# A minibinder against an archaeal thiazoline hydrolase

A glutamine sits at the centre of this site on L-2-amino-thiazoline-4-carboxylic acid hydrolase from Candidatus Bathyarchaeota, a polar side chain beside a largely hydrophobic patch. All structures and outcomes here are computed predictions, and none was tested experimentally.

Target sequence: MSLQSPHEFYNVYRDDPAEAKREAYRIGQRMGLAIMEEEDIEGQGLKDLSEIIECAMRQIYGEHNTIVEDGRVIISNSGFCAIMRAALTHNFSWRWIDEHLAWPCLEGLASIVRCDYELRIPSARCRGDKECIHVFELKKDK

Starting 79-residue minibinder: MSEASKLFSSLLIKAATLALKGKLDEEEKEKFEKKLEEVKETYDLTDEEQEYYKFFERMIDELYGGSPATFLFFEYFIQ

Backbone model:
Amino acid sequence: MSLQSPHEFYNVYRDDPAEAKREAYRIGQRMGLAIMEEEDIEGQGLKDLSEIIECAMRQIYGEHNTIVEDGRVIISNSGFCAIMRAALTHNFSWRWIDEHLAWPCLEGLASIVRCDYELRIPSARCRGDKECIHVFELKKDK
Amino acid sequence: MSEASKLFSSLLIKAATLALKGKLDEEEKEKFEKKLEEVKETYDLTDEEQEYYKFFERMIDELYGGSPATFLFFEYFIQ
């Protein structure tokens, strides 16, 4: 195990955001490999992605909604979030942690399923929006 | 952070520790659930604290039945 918590991650990487994102991505890949092995997930489709993402998200979110629709995996949450609680408890930037740890980590996780899944964040409470929405979809062909 | 939230966090970390060692059996799970109820009965929980209580309750269930390897996000983010 490398770092043990978001606040330790922040303290180590606060002055090196590019390295923060690279390390977060690698953490996500390790977590994704573990989830795929333990849950016996072998496919590369949106259902496989949604299963892996839901496994990660239910460890962080309370009640939330995960759906597969129109070629996308969409996760929405306006309730409990363990990252928000940690930020309040340890007085670090929720936005910084989302941008440099949580979101890159989710990208790393998705990359284990298939490297051309793209994460978009159309709504985030850490930016002042009313709810958190994460959208995964395949990158468009060139 | 409220006293109830501190107690929830402490209990969740203890339960996770036992689960990751393969020592969260039915008896221990029931002890954590009873302690959780005692906190809920002792404090007037805010709406946010009630959501944390529900999260805690579900996570105890999942830790009891789950594989340690798949809880890497939980282990990392609960502290």
């Amino acid at each position: 195990m490398s770092l043990q918590s978001p606040h330790e991650f922040y303290n180590v990487y606060r002055d090196d955001p590019a390295e923060a994102k690279r390390e977060a991505y690698r953490i996500g890949q390790r977590m994704g490999l573990a989830i795929m092995e333990e849950e016996d997930i072998e496919g590369q489709g949106l259902k496989d992605l949604s299963e892996i993402i839901e496994c990660a998200m239910r460890q962080i979110y309370g009640e939330h909604n995960t759906i597969v629709e129109d070629g996308r995996v969409i996760i929405s949450n306006s309730g409990f979030c363990a990252i928000m609680r940690a930020a309040l408890t340890h007085n670090f930037s929720w936005r910084w942690i989302d941008e440099h740890l949580a979101w890159p980590c989710l990208e790393g996780l998705a990359s284990i399923v298939r490297c051309d899944y793209e994460l978009r964040i159309p709504s985030a409470r850490c930016r002042g929006d009313k709810e958190c929405i994460h959208v995964f979809e395949l990158k468009k062909d060139k | 952070m409220s006293e109830a939230s501190k107690l929830f966090s402490s209990l969740l970390i203890k339960a996770a520790t036992l689960a990751l060692k393969g020592k969260l059996d039915e008896e221990e799970k029931e002890k954590f659930e009873k302690k959780l109820e005692e906190v809920k009965e002792t404090y007037d929980l805010t709406d946010e604290e009630q959501e944390y209580y529900k999260f805690f309750e579900r996570m105890i269930d999942e830790l009891y039945g789950g594989s340690p390897a798949t809880f890497l996000f939980f282990e990392y983010f609960i502290q």

That glutamine, target Gln59, initially met binder helices 3 and 4. Helix 3 also reached target Phe80 and Arg85, while helix 4 lay across target Glu38, Met31 and Ile60.

## 1. p.Tyr52Glu/p.Ala69Val/p.Thr70Ser

Introduced into the binder, these swaps gave a greatly improved predicted affinity and were carried forward. On helix 4, Ala69 had touched only target Glu38, whereas valine also reached Ala34, Ile35 and Gln59, plausibly burying more nonpolar surface. Binder Ser70 hydrogen-bonded to target Gln59, as the threonine's backbone had. On helix 3, Glu52 kept the tyrosine's contact with target Phe80 but lost its bond to Arg85. No single swap could be credited.

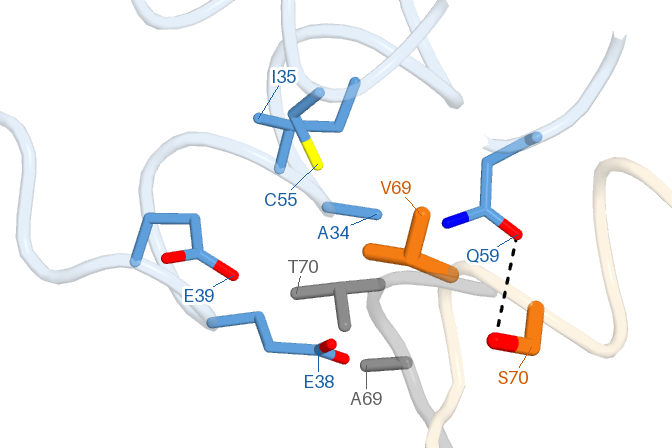
Swaps p.Ala69Val/p.Thr70Ser, old side chains gray and new orange, with target Ala34, Ile35, Glu38 and Gln59 in blue. Only one of the repeated predictions is pictured each time, with dashes for its possible hydrogen bonds; the text follows the consensus of the predictions, so the two can differ.

## 2. p.Ile13Leu/p.Phe55His

Introducing this pair sharply lowered predicted affinity relative to the best design so far, and the binder could not be placed reliably. Ile13, on helix 1, had made no lasting contact, but Phe55, on helix 3, had rested against target Gln59, Ile60, Tyr61, Phe80 and Ala82. A smaller, more polar histidine probably suited that surface poorly.

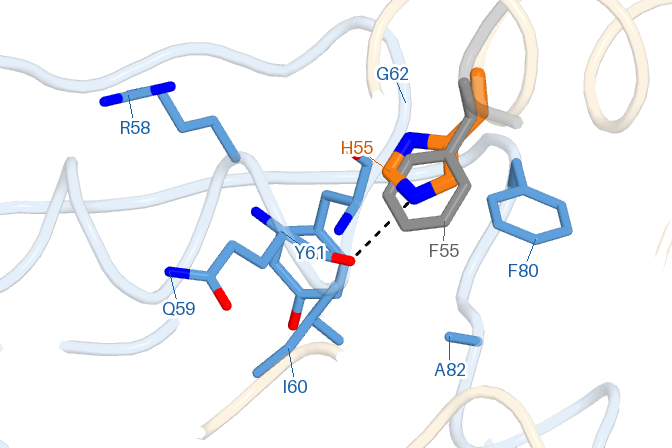
Swap p.Phe55His with target Gln59, Ile60, Tyr61, Phe80 and Ala82.

## 3. p.Phe56Ala/p.Phe74Tyr

These swaps were predicted to leave the binder holding the target more tightly, and both were kept. Binder Phe56, on helix 3, had touched target Phe80 and Arg85, and Phe74, on helix 4, target Leu3. Neither replacement made a persistent contact, and binder Ser9 lost its hydrogen bond to target Arg85. The contacts did not explain the gain.

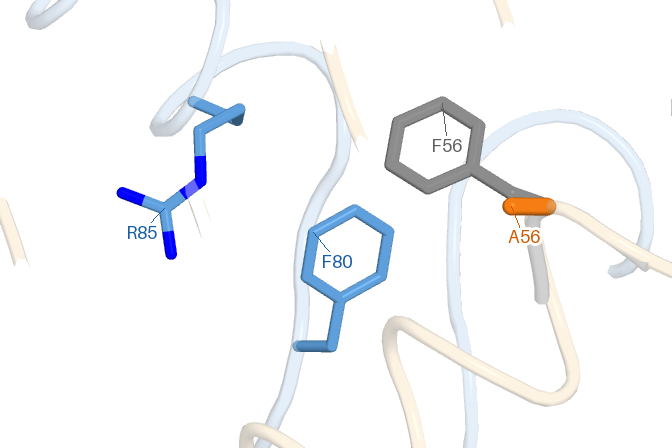
Swap p.Phe56Ala with target Phe80 and Arg85.

## 4. p.Val69Tyr/p.Ile78Gln

With these helix 4 swaps, modelled binding deteriorated badly versus the best design so far. Binder Tyr69 reached further than valine, touching target Cys55 and hydrogen-bonding to Glu39, but the bonds from binder positions 67 and 69 to target Glu38 disappeared. Binder Gln78 gave up isoleucine's contact with target Ala82 and only grazed Pro6. Either the bulky ring or the lost hydrophobic contact could have been responsible.

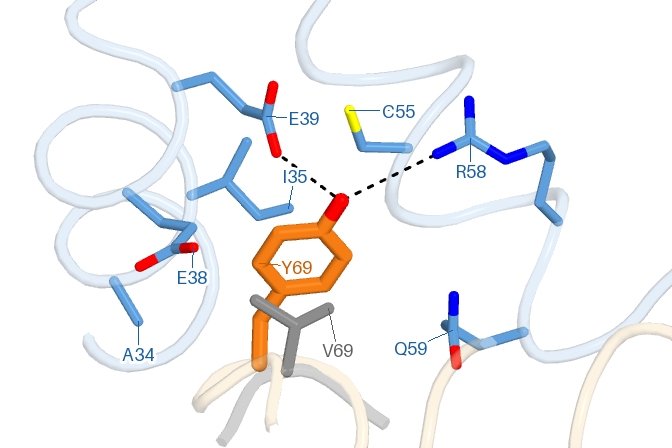
Swap p.Val69Tyr with target Ile35, Glu38, Glu39 and Cys55.

## 5. p.Glu51Gln/p.Arg58Phe

Placed in helix 3, these swaps gave an improved predicted affinity and joined the best design so far. Binder Arg58 had hydrogen-bonded to the backbone of target Arg58 and Tyr61; phenylalanine instead leaned on target Gln59. Binder Gln51 stayed against target Glu63 and kept the bond to the Phe80 backbone, though not to that of Glu63. Each swap removed a charge from beside a like charge, which may have outweighed the lost bonds.

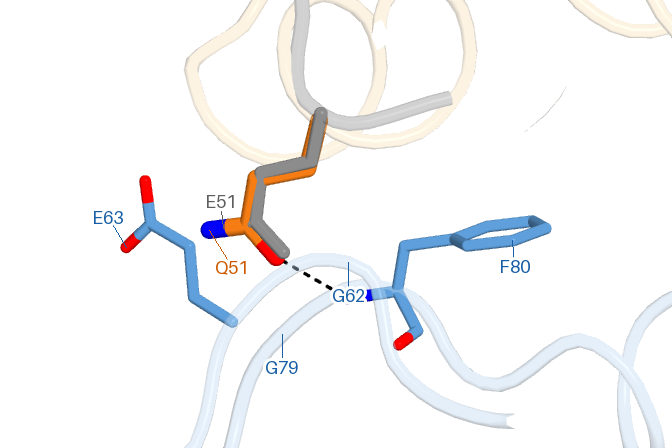
Swap p.Glu51Gln with target Gly62, Glu63, Gly79 and Phe80.

## 6. p.Leu12Gln/p.Pro68Val

Introducing this pair lowered the computed affinity. On helix 1, Gln12 hydrogen-bonded to target Arg85, where leucine had had no regular partner. On helix 4, Pro68 had only brushed target Glu38, whereas valine, which has the amide hydrogen proline lacks, made a backbone bond to it. However, binder Val69 lost its own bond to that glutamate, and binder Met59 left target Gln59, so the new bonds came with losses elsewhere.

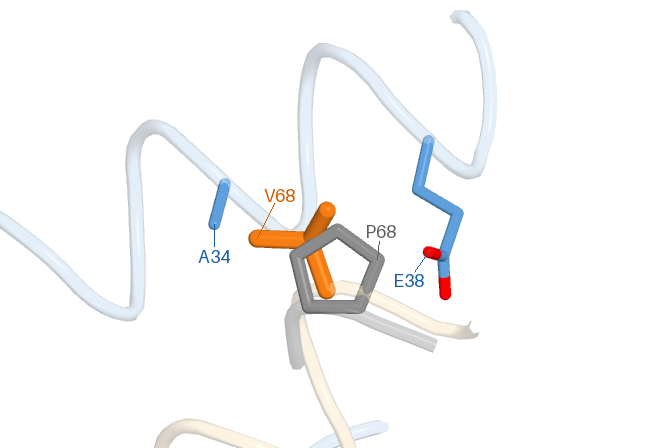
Swap p.Pro68Val with target Ala34 and Glu38.

## 7. p.Pro68Val/p.Gln79Ser

These swaps were expected to leave binding about as tight as before, and were not kept. Binder Val68 again bonded to target Glu38. At the binder's C-terminus, Ser79 retained the backbone bond to target His90 and added a bond to the Gln4 backbone. Such bonds compete with water, perhaps explaining the lack of gain. The result also cast suspicion on p.Leu12Gln in trial 6.

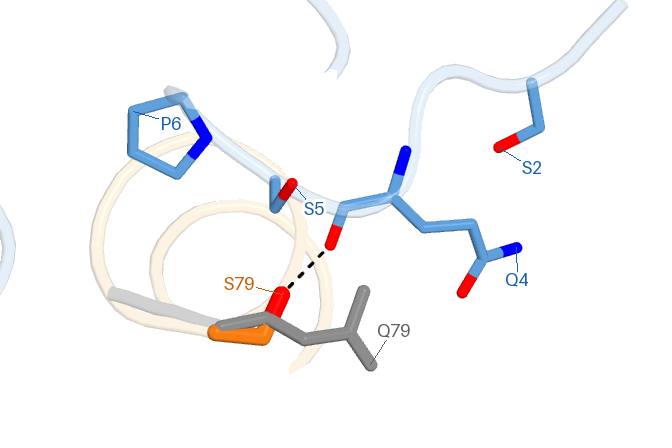
Swap p.Gln79Ser with target Ser2, Gln4, Ser5 and Pro6.

## 8. p.Ser9Thr/p.Ile13Leu

With these helix 1 swaps, predicted binding held steady, and the best design so far stood. Binder Thr9 skimmed target Arg85 and Thr89 as serine had, while Leu13 lost isoleucine's faint contact with target Thr89. Conservative changes at this edge appeared to matter little.

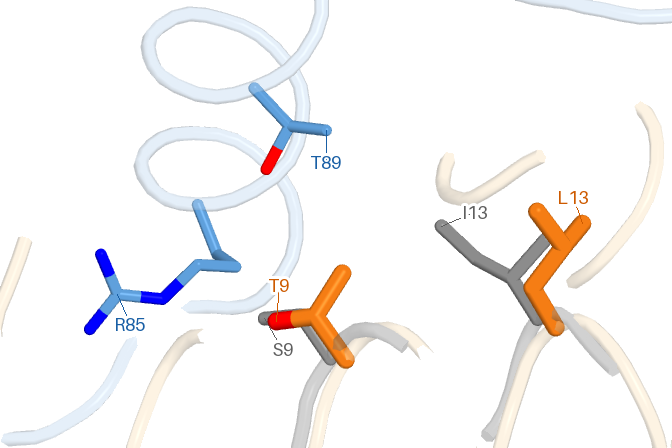
Swaps p.Ser9Thr/p.Ile13Leu with target Arg85 and Thr89.

## 9. p.Ile13Leu/p.Pro68Val

Together, these swaps gave an essentially conserved predicted affinity and were set aside. Binder Leu13 again sat clear of the target, and Val68 again replaced proline's glancing contact with a backbone bond to target Glu38. With Leu13 now tolerated twice, p.Phe55His became the likely cause of the loss in trial 2.

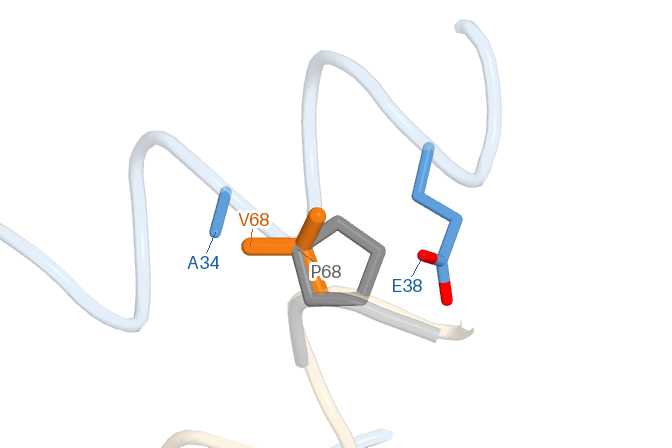
Swap p.Pro68Val beside target Ala34 and Glu38.

## 10. p.Phe73His/p.Glu75Ile

Introducing these swaps into helix 4 greatly lowered predicted affinity and left the binding mode uncertain. Binder Phe73 had nestled among target Met31, Ile35, Ala56, Gln59 and Ile60, while Glu75 had merely skirted the target's N-terminal segment. Putting a polar imidazole into that greasy patch seemed the likelier problem.

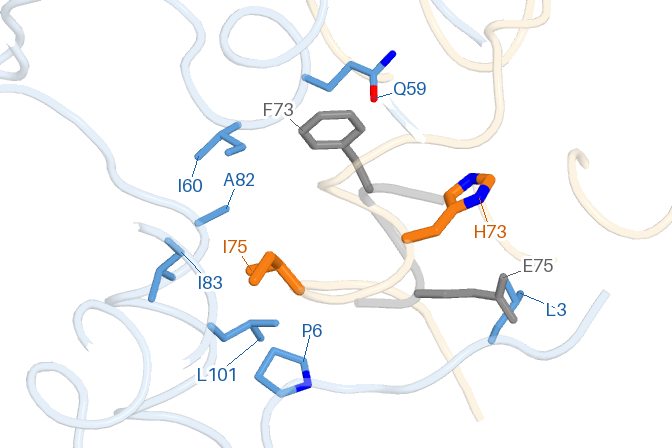
Swaps p.Phe73His/p.Glu75Ile with target Pro6, Gln59, Ile60 and Ile83.

## 11. p.Glu52Gln/p.Phe73Ala

This pair was predicted to leave the binder holding far less tightly, and no trustworthy complex emerged. In the best design so far, binder Glu52 lay against target Phe80 and by now formed a salt bridge with Arg85. Glutamine would forfeit that charge pairing, while alanine at binder position 73 would vacate the space the ring had filled. Both losses may have contributed.

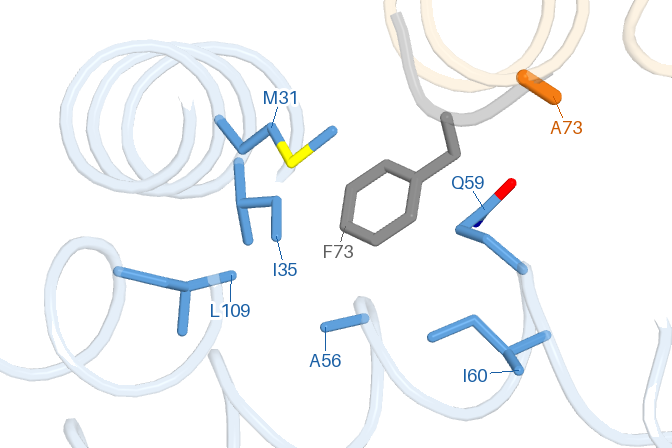
Swap p.Phe73Ala, laid onto the earlier design's pose, with target Met31, Ile35, Ala56 and Ile60.

## 12. p.Met59Ile/p.Leu72Ala

With this pair, computed binding deteriorated steeply, and the binder's position was unresolved. Met59, on helix 3, had lain against target Gln59, and Leu72, on helix 4, against target Arg30 and Met31. Branched isoleucine may have lacked methionine's flexible reach, and alanine would cover less surface, but their effects could not be separated.

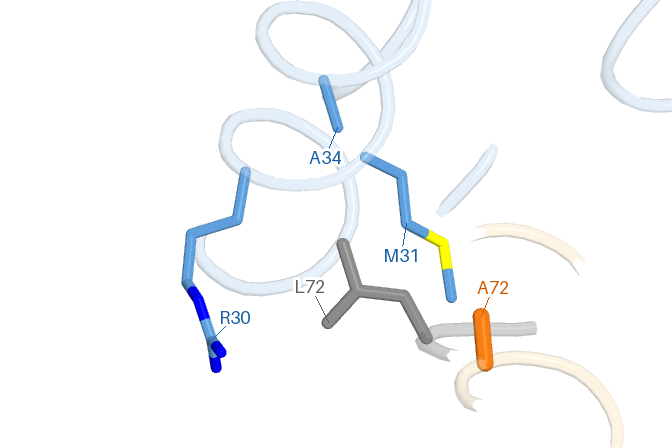
Swap p.Leu72Ala, laid onto the earlier design's pose, with target Arg30, Met31 and Ala34.

## 13. p.Phe73Met/p.Phe77Arg

Introduced into helix 4, these swaps gave a severely compromised predicted affinity, without a dependable structure. Binder Phe77 had sat among target Met31, Ile60, Ile83, Leu101, Ala102 and Cys105, none of which could offset a buried arginine's charge. Methionine kept binder position 73 hydrophobic but sacrificed the flat ring, possibly adding to the cost.

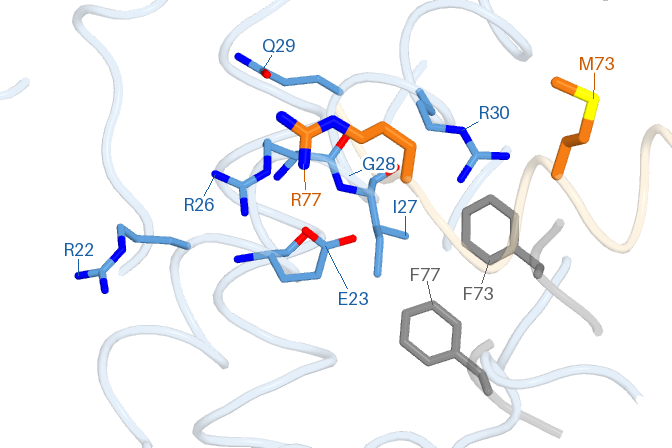
Swaps p.Phe73Met/p.Phe77Arg, laid onto the earlier design's pose, with target Arg26, Ile27 and Arg30.

## 14. p.Val69Phe/p.Phe73Tyr

Introducing these larger side chains lowered expected affinity drastically, and no convincing arrangement was found. Binder Val69 had fitted against target Ala34 and Ile35, and both aromatics tried there accompanied large losses, suggesting limited room. Tyrosine at binder position 73 would also have brought a hydroxyl into mostly nonpolar surroundings.

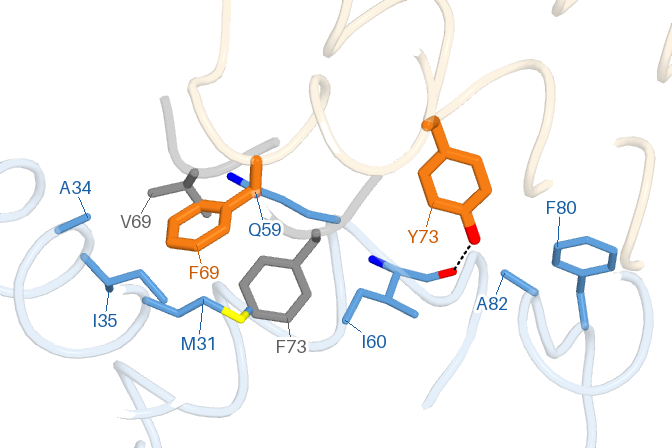
Swaps p.Val69Phe/p.Phe73Tyr with target Met31, Ala34, Ile35, Gln59 and Ile60.

## 15. p.Glu37Asp/p.Pro68Val/p.Glu75Lys

These swaps left modelled binding about as tight and were not adopted. Binder position 37, on helix 2, stayed out of the interface, Val68 bonded to target Glu38, and Lys75 settled against target Gln4, which glutamate had only grazed. Binder Leu72 left target Arg30, and binder Val69 lost its backbone bond to target Glu38, so losing that bond probably did not by itself explain trial 6.

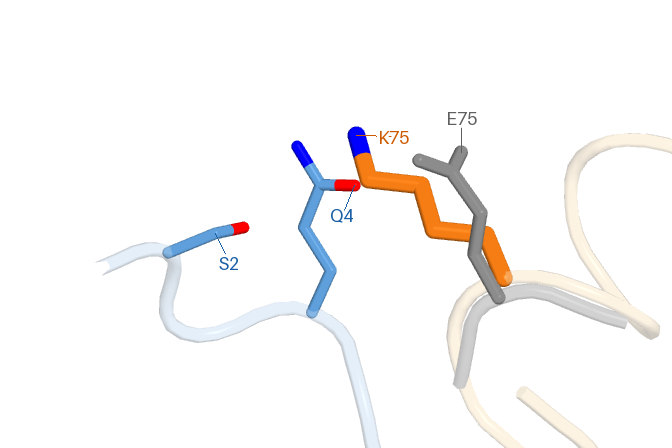
Swap p.Glu75Lys with target Ser2 and Gln4.

## 16. p.Ile13Val/p.Glu52Val/p.Met59Phe

With these swaps, predicted binding fell far below that of the best design so far, and the new contacts could not be trusted. Binder Ile13 had been marginal, making helix 3 the likelier source. Binder Val52 could not preserve the salt bridge to target Arg85, and a rigid ring replacing binder Met59 may have crowded target Gln59.

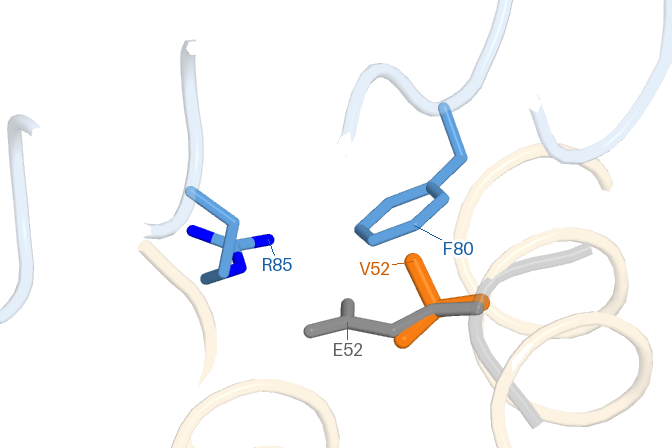
Swap p.Glu52Val, laid onto the earlier design's pose, with target Phe80 and Arg85.

## 17. p.Phe55Ile/p.Phe77Trp/p.Gln79Asn

Introduced together, these swaps gave a much weaker predicted affinity and no reliable placement. Isoleucine may have failed to reproduce binder Phe55's coverage of target Gln59, Ile60, Phe80 and Ala82, while tryptophan may have overfilled the space around binder Phe77. Binder Gln79 had bonded to target His90 through its backbone, which asparagine could also offer.

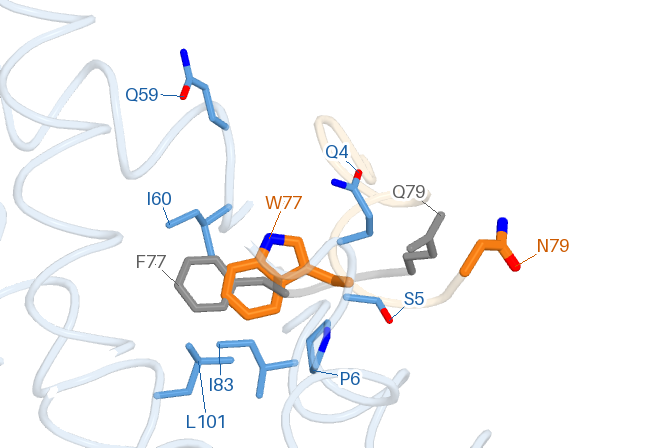
Swaps p.Phe77Trp/p.Gln79Asn with target Gln4, Pro6, Ile60, Ile83 and Leu101.

## What this target wants from a binder

The best design overall came from trial 5. It carried p.Glu51Gln/p.Tyr52Glu/p.Phe56Ala/p.Arg58Phe/p.Ala69Val/p.Thr70Ser/p.Phe74Tyr and was predicted to bind far better than the start, with a confidently modelled interface.

Final sequence: MSEASKLFSSLLIKAATLALKGKLDEEEKEKFEKKLEEVKETYDLTDEEQQEYKFAEFMIDELYGGSPVSFLFYEYFIQ

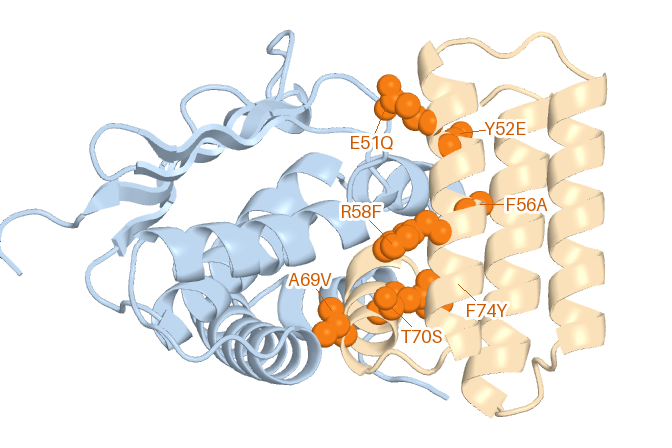
The final complex, target pale blue and binder pale orange, with side chains that differ from the start as orange spheres.

The predictions favor hydrophobic packing around target Gln59. Binder Phe73 and Phe77 covered the patch around target Met31 and Ile60, binder Phe55 bridged to target Phe80, and a compact Val69 met target Ala34 and Ile35. Binder Phe58, Met59 and Leu72 extended that surface. The favored polar residues are a binder serine at 70 for target Gln59, an acid at 52 for target Arg85, and a neutral side chain at 51 beside target Glu63.

Because swaps always came in groups, these assignments remain inferences. The predictions argue against polar or resized replacements at binder positions 55, 73 and 77, aromatics at 69, and giving up Glu52, Met59 or Leu72. Extra hydrogen bonds at the rim brought no predicted gain, so a close fit in the nonpolar centre appears to come first.